Scientist: The target is maltose O-acetyltransferase from Planctomycetota: MTGHRMHKLRRDLWNVAIGHVPSRRVRRAWLKRMLGELADGAFCCMHVQVFDPHNIFLGERSVINASCILDGRGGPLRIAHDVDIGTCSHIWTLEHDPNDATHATRGAGVTIEDHVWIASRVTVLPGVTIGRGAVVAAGAVVTRDVEPLAIVAGAPARPVGRRDNPLTYRLNFRPRFR

The starting antibody Fv, numbered sequentially along each chain: VH: EVQLVQSGPELKKPGASVKVSCKASGYIFTYDEINWVRQAPGQGLEWMGWINANTGEPTYADDFKGRFVFSLDTSVSTAYLQISSLKAEDTAVYYCERYSRGSNWGQGTLVTVSS VL: DIQVTQSPSSLSASVGDRVTITCITSTDIIVSMNWYQQKPGKVPKLLISGASRLKPGVPSRFSGSGSGTDFTLTISSLQPEDVATYYCLQDWGDTDTFGQGTKVEIK

Backbone model:
Amino acid sequence: MTGHRMHKLRRDLWNVAIGHVPSRRVRRAWLKRMLGELADGAFCCMHVQVFDPHNIFLGERSVINASCILDGRGGPLRIAHDVDIGTCSHIWTLEHDPNDATHATRGAGVTIEDHVWIASRVTVLPGVTIGRGAVVAAGAVVTRDVEPLAIVAGAPARPVGRRDNPLTYRLNFRPRFR
Amino acid sequence: EVQLVQSGPELKKPGASVKVSCKASGYIFTYDEINWVRQAPGQGLEWMGWINANTGEPTYADDFKGRFVFSLDTSVSTAYLQISSLKAEDTAVYYCERYSRGSNWGQGTLVTVSS
Amino acid sequence: DIQVTQSPSSLSASVGDRVTITCITSTDIIVSMNWYQQKPGKVPKLLISGASRLKPGVPSRFSGSGSGTDFTLTISSLQPEDVATYYCLQDWGDTDTFGQGTKVEIK
């Protein structure tokens, strides 16, 4: 079996079956073979979907909550340490030009710096950087870079406040069946 | 490719009105925003405000609350700037701009107001 | 609206000189400061976002720094093609504000 077929098989088995198993240990073992990087203490909760996972890099202690989508197809998805991504959030690196006659794709990577908190049901579009310690409120659509310590909300997301946090915490999320 | 294409130059008399268009292409218009920026001849850039292309809700800078109205036609991915009761000091180039992922500017629309 | 004061309004320097432009805001905007270049007869071009994040394709001689209320754009070695007017833009909150602009010329 070629290396290409093996990567595709690992991704497909994750998206269909292994990613839905209630054992965090089993999911982490599979993620470690599948992702471009899985650092110590990082993991995905159940029902996370991945595209081109070899191009996804997940830093120390970072948590991808249930039912998220992580997309590495259009460029590297780099998630730093102590990042918390809330349920049902989608991080895209690939899109289409709606006016292209051939429905052509275009891509750009996404960078999420350390101590970022992305709440539930957030959509992040290709090519953005979310700065250190930023907060993205639930339901936001991130279409542009988010500055460090900014709190952004809405679609399109715009700053609505400043986070007052020294960013010294280390994530220690240990769910029993997530 | 992302493009913002504006309507052509306008010559108007004081008291008239004008509507500048800004047609967007190359991205999903309704996920995003359009900013409006003014530059009088020989002067600096002035941020006029923005319109949320998802909700249609405009926000105006303090100096542009009144005679300046932002609007949309999402069926053709177009934003509009309407200026009523034109004054000589409204003579300027008006830009539309999308800041998302690399900042894209329209080519500018010169509005000239003279008696 | 947040007020932005940009200085100097103009400067003249020789090729190779280090050029510094400053913007000061009326309130703490953390790092929500951007820098634009506008060459004569052209539309503005974004050089730097987030106070210090250099945009793709922008020469490395451009750099930005600062946080809070004091922000600086630096051109480490001025080149002839850098003749332009430079603007800062604060984008903290729901309204933005341009600085007054700095016209850069070669002696």
């Amino acid at each position: 079996m070629t290396g290409h077929r093996m990567h595709k098989l690992r991704r497909d088995l994750w998206n269909v079956a292994i990613g839905h198993v209630p054992s965090r240990r089993v999911r982490r073992a599979w993620l470690k073979r599948m992702l471009g990087e899985l650092a110590d203490g990082a993991f995905c909760c159940m029902h996370v979907q991945v595209f081109d996972p070899h191009n996804i890099f997940l830093g120390e202690r970072s948590v991808i909550n249930a039912s998220c989508i992580l997309d590495g197809r259009g460029g590297p998805l780099r998630i730093a340490h102590d990042v918390d991504i809330g349920t049902c959030s989608h991080i895209w690196t690939l899109e289409h030009d709606p006016n292209d006659a051939t429905h052509a794709t275009r891509g750009a990577g996404v960078t999420i710096e350390d101590h970022v908190w992305i709440a539930s049901r957030v959509t992040v579009l290709p090519g953005v950087t979310i700065g250190r310690g930023a907060v993205v409120a639930a339901g936001a659509v991130v279409t542009r870079d988010v500055e460090p310590l900014a709190i952004v909300a809405g679609a399109p997301a715009r700053p609505v406040g400043r986070r007052d946090n020294p960013l010294t915490y280390r994530l220690n999320f240990r769910p029993r069946f997530r | 490719e992302v493009q913002l294409v504006q309507s052509g130059p306008e010559l108007k008399k004081p008291g008239a009105s004008v509507k500048v268009s800004c047609k967007a292409s190359g991205y999903i218009f309704t996920y995003d925003e359009i900013n409006w920026v003014r530059q009088a001849p020989g002067q600096g850039l002035e941020w006029m405000g923005w319109i949320n292309a998802n909700t249609g809700e405009p926000t105006y800078a303090d100096d542009f609350k009144g005679r300046f109205v932002f609007s949309l036609d999402t069926s053709v991915s177009t934003a509009y700037l309407q200026i009523s009761s034109l004054k000589a000091e409204d003579t300027a180039v008006y830009y539309c701009e999308r800041y998302s992922r690399g900042s894209n500017w329209g080519q500018g629309t010169l509005v000239t107001v003279s008696s | 609206d947040i007020q932005v004061t940009q200085s100097p309004s103009s400067l003249s320097a020789s090729v190779g000189d280090r050029v510094t432009i400053t913007c000061i805001t009326s309130t703490d905007i953390i790092v929500s400061m951007n820098w634009y270049q506008q060459k004569p007869g052209k539309v503005p071009k974004l050089l730097i976002s987030g106070a210090s994040r250099l945009k793709p394709g922008v020469p490395s001689r451009f750099s930005g720094s600062g946080s809070g209320t004091d922000f600086t754009l630096t051109i480490s070695s001025l080149q002839p093609e850098d003749v332009a007017t430079y603007y800062c833009l604060q984008d903290w909150g729901d309204t933005d504000t341009f600085g007054q602009g700095t016209k850069v010329e070669i002696k």

Colleague: Every structure and binding outcome here is a prediction from modelled complexes, not a measurement.

Scientist: Heavy Ser100, in CDR-H3, hydrogen-bonds to and rests against target Thr143. Is heavy p.Ser100Val predicted to outperform the starting design?

Colleague: No, it underperforms badly, with no reliable pose. A branched, nonpolar side chain may fit poorly here.

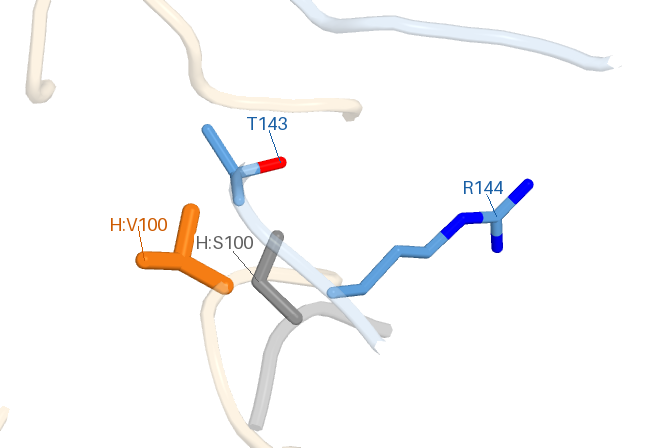
Heavy p.Ser100Val beside target Thr143 and Arg144, with the old side chain gray, the new orange and the target blue. These views use one predicted model apiece and draw its polar contacts as dashes; a bond that most other predictions lack is treated as absent in the text.

Scientist: Light framework Ser49 grazes target Asp145, while light Trp92 lies against target Ala150, Pro159, Gly161 and Arg162. Predicted binding after light p.Ser49Phe/p.Trp92Tyr: up, down or flat?

Colleague: Sharply down, without a dependable complex. Crowding at 49 or a smaller ring at 92 could be responsible.

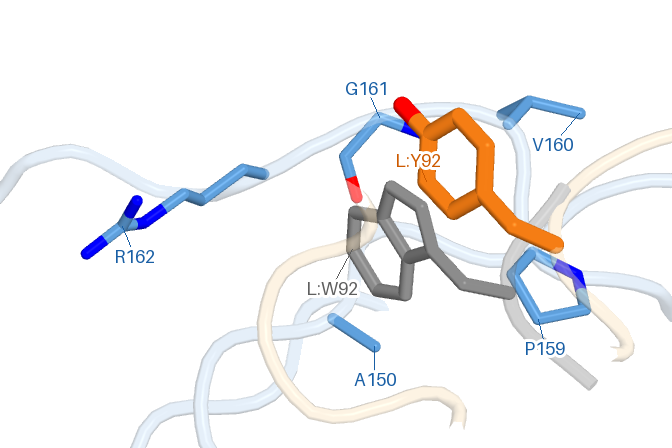
Light p.Trp92Tyr near target Ala150, Pro159, Gly161 and Arg162.

Scientist: Light Ser32, in CDR-L1, only brushes target Glu147. True or false: light p.Ser32Tyr changes predicted binding very little.

Colleague: False; it improves, making this the parent. Tyrosine hydrogen-bonds to target Glu147's backbone and packs against Glu147, Ala150 and Pro159, probably filling space serine leaves empty.

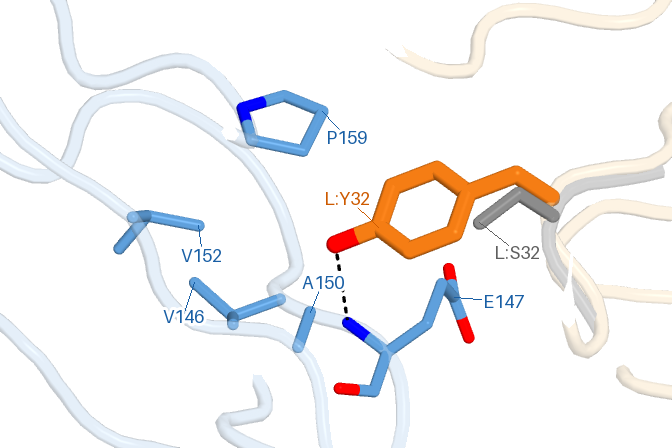
Light p.Ser32Tyr among target Glu147, Ala150 and Pro159.

Scientist: Heavy Tyr31 skims target Thr143 and Pro156, and light Val31 contacts target Glu147. Is heavy p.Tyr31His/light p.Val31Tyr expected to beat the parent?

Colleague: Yes, and both changes carry forward. The histidine stays peripheral, while light Tyr31 covers target Glu147 and Pro148. Heavy Ser100 and Arg101 also gain hydrogen bonds to target Thr143's backbone. Ring-against-proline packing plausibly helps, though neither change is isolated.

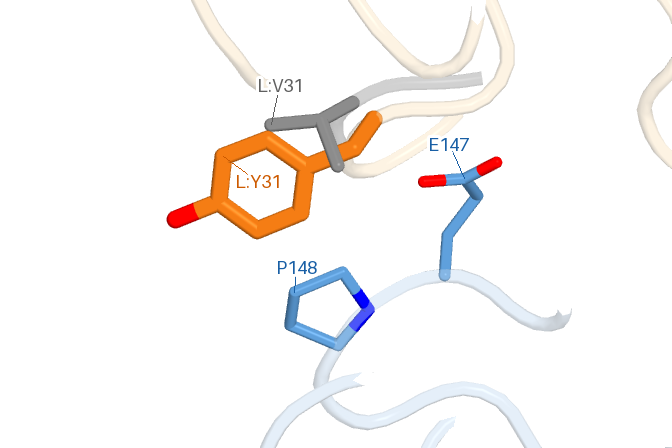
Light p.Val31Tyr beside target Glu147 and Pro148.

Scientist: Heavy Asn52 hydrogen-bonds to target Ala155's backbone, and light Asp28 forms a salt bridge with target Arg162. Up, down or flat in the model after heavy p.Asn52Phe/light p.Asp28Ala?

Colleague: Far down, with no convincing placement. Neither replacement can make the old polar interaction, so either may contribute.

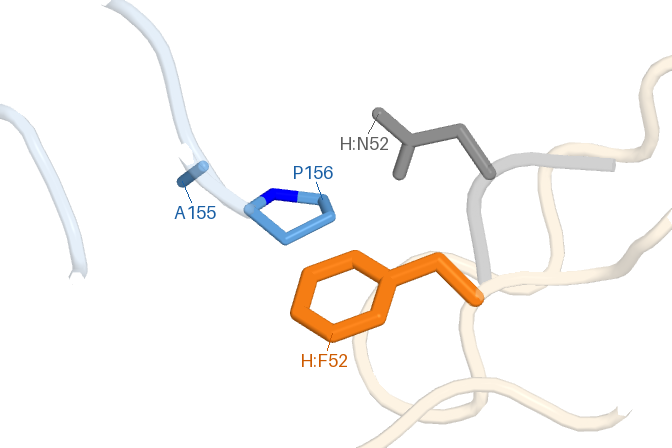
Heavy p.Asn52Phe near target Ala155 and Pro156.

Scientist: Heavy Arg101 pairs with target Glu95, packs against Leu125, Val128 and Thr143, and hydrogen-bonds to the Pro126 and Thr143 backbones. Light Gly50 hardly meets target Glu147. True or false: heavy p.Arg101Trp/light p.Gly50Arg leaves predicted binding much the same.

Colleague: False; it deteriorates greatly, and the pose is uncertain. Tryptophan lacks arginine's charge and flexibility, while replacing glycine may add crowding.

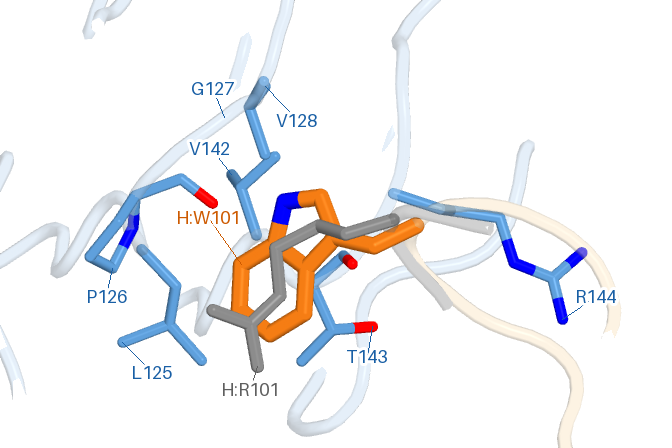
Heavy p.Arg101Trp overlaid on the parent's pose, near target Leu125, Pro126, Val128 and Thr143.

Scientist: Heavy Glu33, in CDR-H1, forms salt bridges with target Arg144 and Arg158. Does heavy p.Glu33Asp outperform the parent in the prediction?

Colleague: No, it underperforms. Aspartate keeps only the Arg158 bridge, and heavy Asp32 gains a hydrogen bond to target Thr143 as heavy Ser100 loses one. The shorter reach probably suits this spot less.

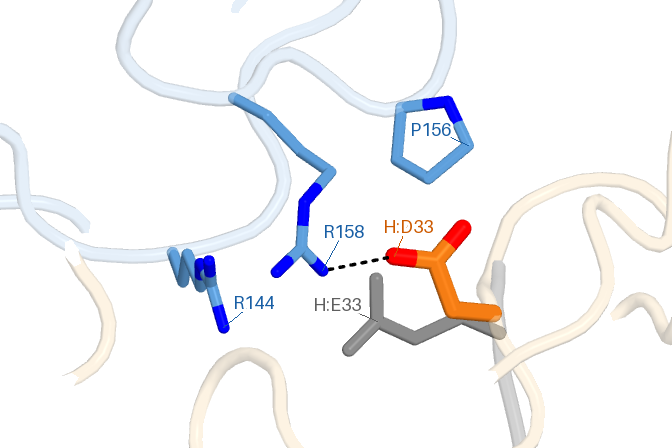
Heavy p.Glu33Asp with target Arg144, Pro156 and Arg158.

Scientist: Heavy Asp32 grazes target Thr143 and Pro156, and heavy Ser100 hydrogen-bonds to Thr143's backbone. Which way does predicted binding go with heavy p.Asp32Glu/p.Ser100Thr?

Colleague: Down. The glutamate just brushes target Pro156, and threonine packs against Thr143 without the hydrogen bond. Heavy Asn54 loses its bond to target Ala155. Threonine branches like valine, which may matter, but this step cannot separate the changes.

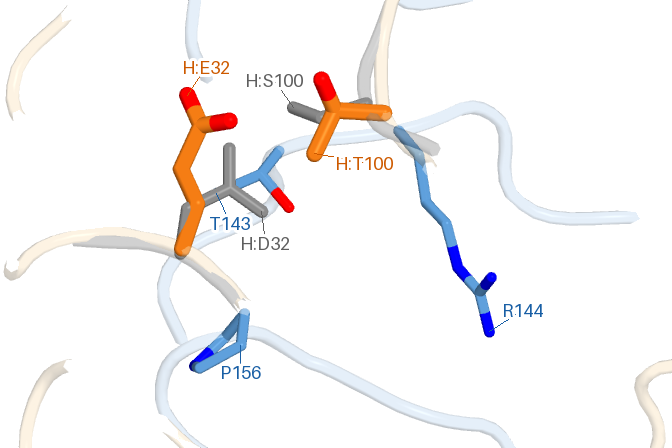
Heavy p.Asp32Glu/p.Ser100Thr near target Thr143, Arg144 and Pro156.

Scientist: Heavy Arg101 still holds target Glu95 and the loops around Pro126 and Thr143; light Ile30 contacts target Ala150 and Arg162. True or false: heavy p.Arg101Tyr/light p.Ile30Leu makes little computed difference.

Colleague: False; predicted binding worsens. Tyrosine packs against target Leu125 and Pro126 but gives up the salt bridge and backbone bonds, the likelier cost. Leucine trades target Arg162 for Leu149.

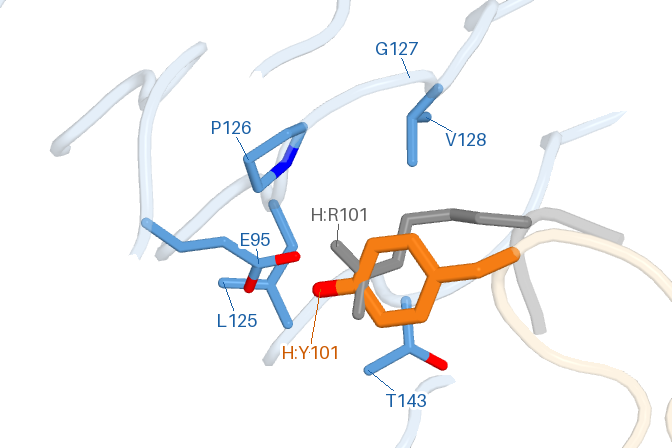
Heavy p.Arg101Tyr near target Glu95, Leu125, Pro126 and Thr143.

Scientist: Heavy Asp32 sits lightly by target Thr143 and Pro156, and heavy Trp50, in CDR-H2, leans on target Arg158. Is heavy p.Asp32Glu/p.Trp50Leu predicted to outdo the parent?

Colleague: Yes, it becomes the parent. Both new residues make only glancing contact. Heavy Glu33 gains packing against target Pro156 but loses its Arg144 bridge, and heavy Asn54 releases target Ala155. These contacts don't explain the improvement.

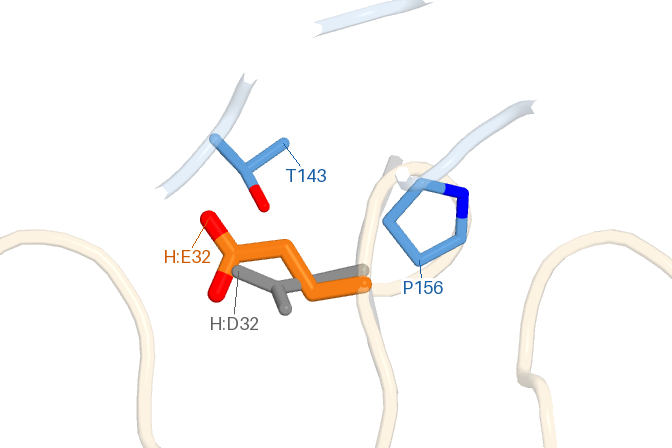
Heavy p.Asp32Glu beside target Thr143 and Pro156.

Scientist: Light Tyr32 bonds to target Glu147's backbone and nestles against Ala150 and Pro159. Up, down or flat for predicted binding with light p.Tyr32Trp?

Colleague: Steeply down, with no trustworthy pose. Tryptophan is probably too wide for the niche, and it lacks the hydroxyl.

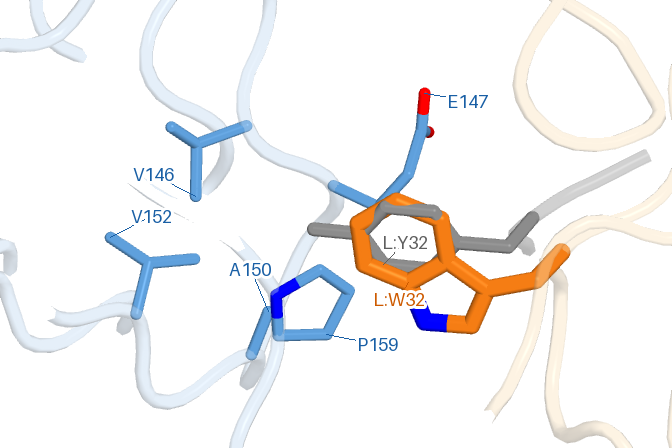
Light p.Tyr32Trp among target Glu147, Ala150 and Pro159.

Scientist: Heavy Glu32 skims target Thr143 and Pro156, as light Gly50 does target Glu147. True or false: heavy p.Glu32Val/light p.Gly50Arg scarcely alters modelled binding.

Colleague: False; it falls greatly, and no credible complex emerges. Both variants with light Arg50 fare this way, suggesting little room there despite the nearby acids, though each carries another change.

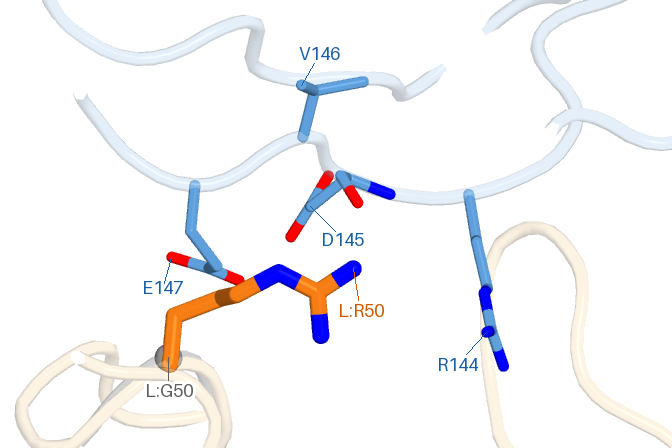
Light p.Gly50Arg overlaid on the parent's pose, near target Asp145 and Glu147.

Scientist: Heavy Ser100 now rests against target Thr143, and light Tyr31 covers target Glu147 and Pro148. Does heavy p.Ser100Arg/light p.Tyr31Ser surpass the parent's predicted binding?

Colleague: No, it is on par, so the parent stays. Heavy Arg100 reaches target Glu95, Leu125 and the Pro126 and Thr143 backbones, while heavy Arg101 loses Leu125, Pro126 and Val128. Light Ser31 swaps packing for a hydrogen bond to target Glu147. Gains and losses seem to cancel.

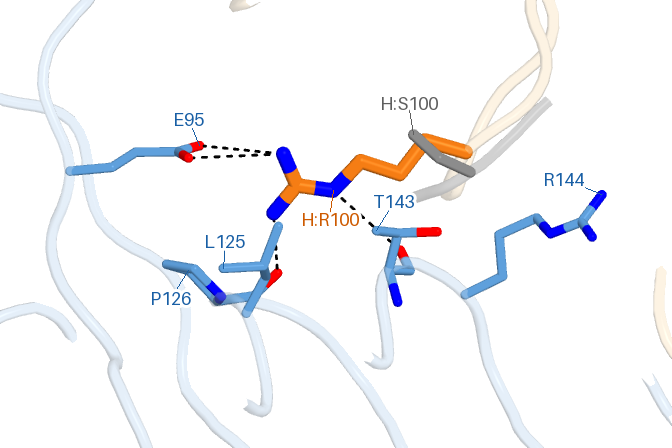
Heavy p.Ser100Arg near target Glu95, Leu125, Pro126 and Thr143.

Scientist: Light Arg53, in CDR-L2, forms salt bridges with target Asp145 and Glu147. Is predicted binding up, down or flat after light p.Arg53Thr?

Colleague: Down. Threonine makes no lasting target contact, probably lacking both the length and the charge for this acidic loop.

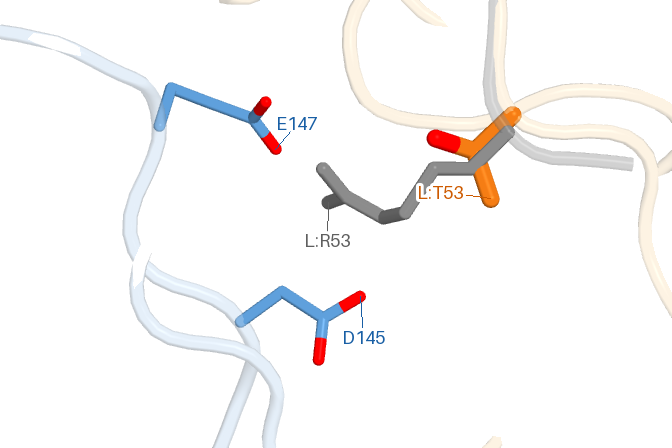
Light p.Arg53Thr near target Asp145 and Glu147.

Scientist: Which design is best overall?

Colleague: The one carrying heavy p.Tyr31His/p.Asp32Glu/p.Trp50Leu and light p.Val31Tyr/p.Ser32Tyr, predicted to bind far better than the start: VH: EVQLVQSGPELKKPGASVKVSCKASGYIFTHEEINWVRQAPGQGLEWMGLINANTGEPTYADDFKGRFVFSLDTSVSTAYLQISSLKAEDTAVYYCERYSRGSNWGQGTLVTVSS VL: DIQVTQSPSSLSASVGDRVTITCITSTDIIYYMNWYQQKPGKVPKLLISGASRLKPGVPSRFSGSGSGTDFTLTISSLQPEDVATYYCLQDWGDTDTFGQGTKVEIK

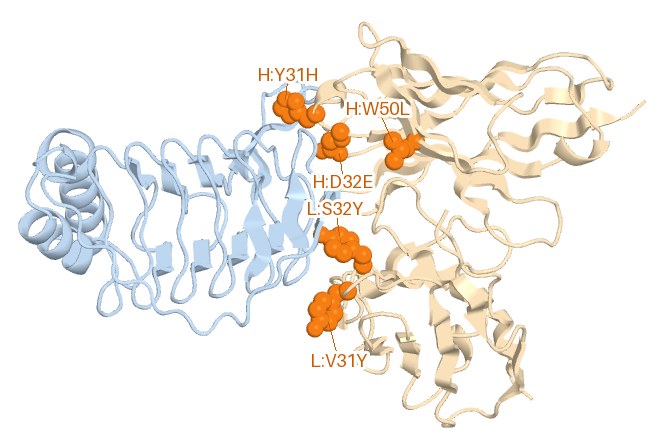
The whole final complex, with the target pale blue, the binder pale orange and side chains differing from the start as orange spheres.

Scientist: What does this target want from a binder?

Colleague: The predictions favor complementary charges with enough reach. Heavy Arg101 meets target Glu95 and the neighboring backbone, and light Arg53 meets target Asp145 and Glu147. Acids answer the target's arginines: heavy Glu33 and light Asp96 at Arg158, light Asp91 at Arg144, and light Asp28 at Arg162.

They also favor snug packing over the target's Glu147 to Ala150 stretch and the Pro159 strand, with tyrosine at light 32, supported by light Ile30, Tyr31 and Trp92.

They disfavor tryptophan at light 32, valine at heavy 100, and shortening heavy Glu33 or light Arg53. Less certainly, since the evidence comes from paired changes, they argue against aromatics at heavy 101 and arginine at light 50.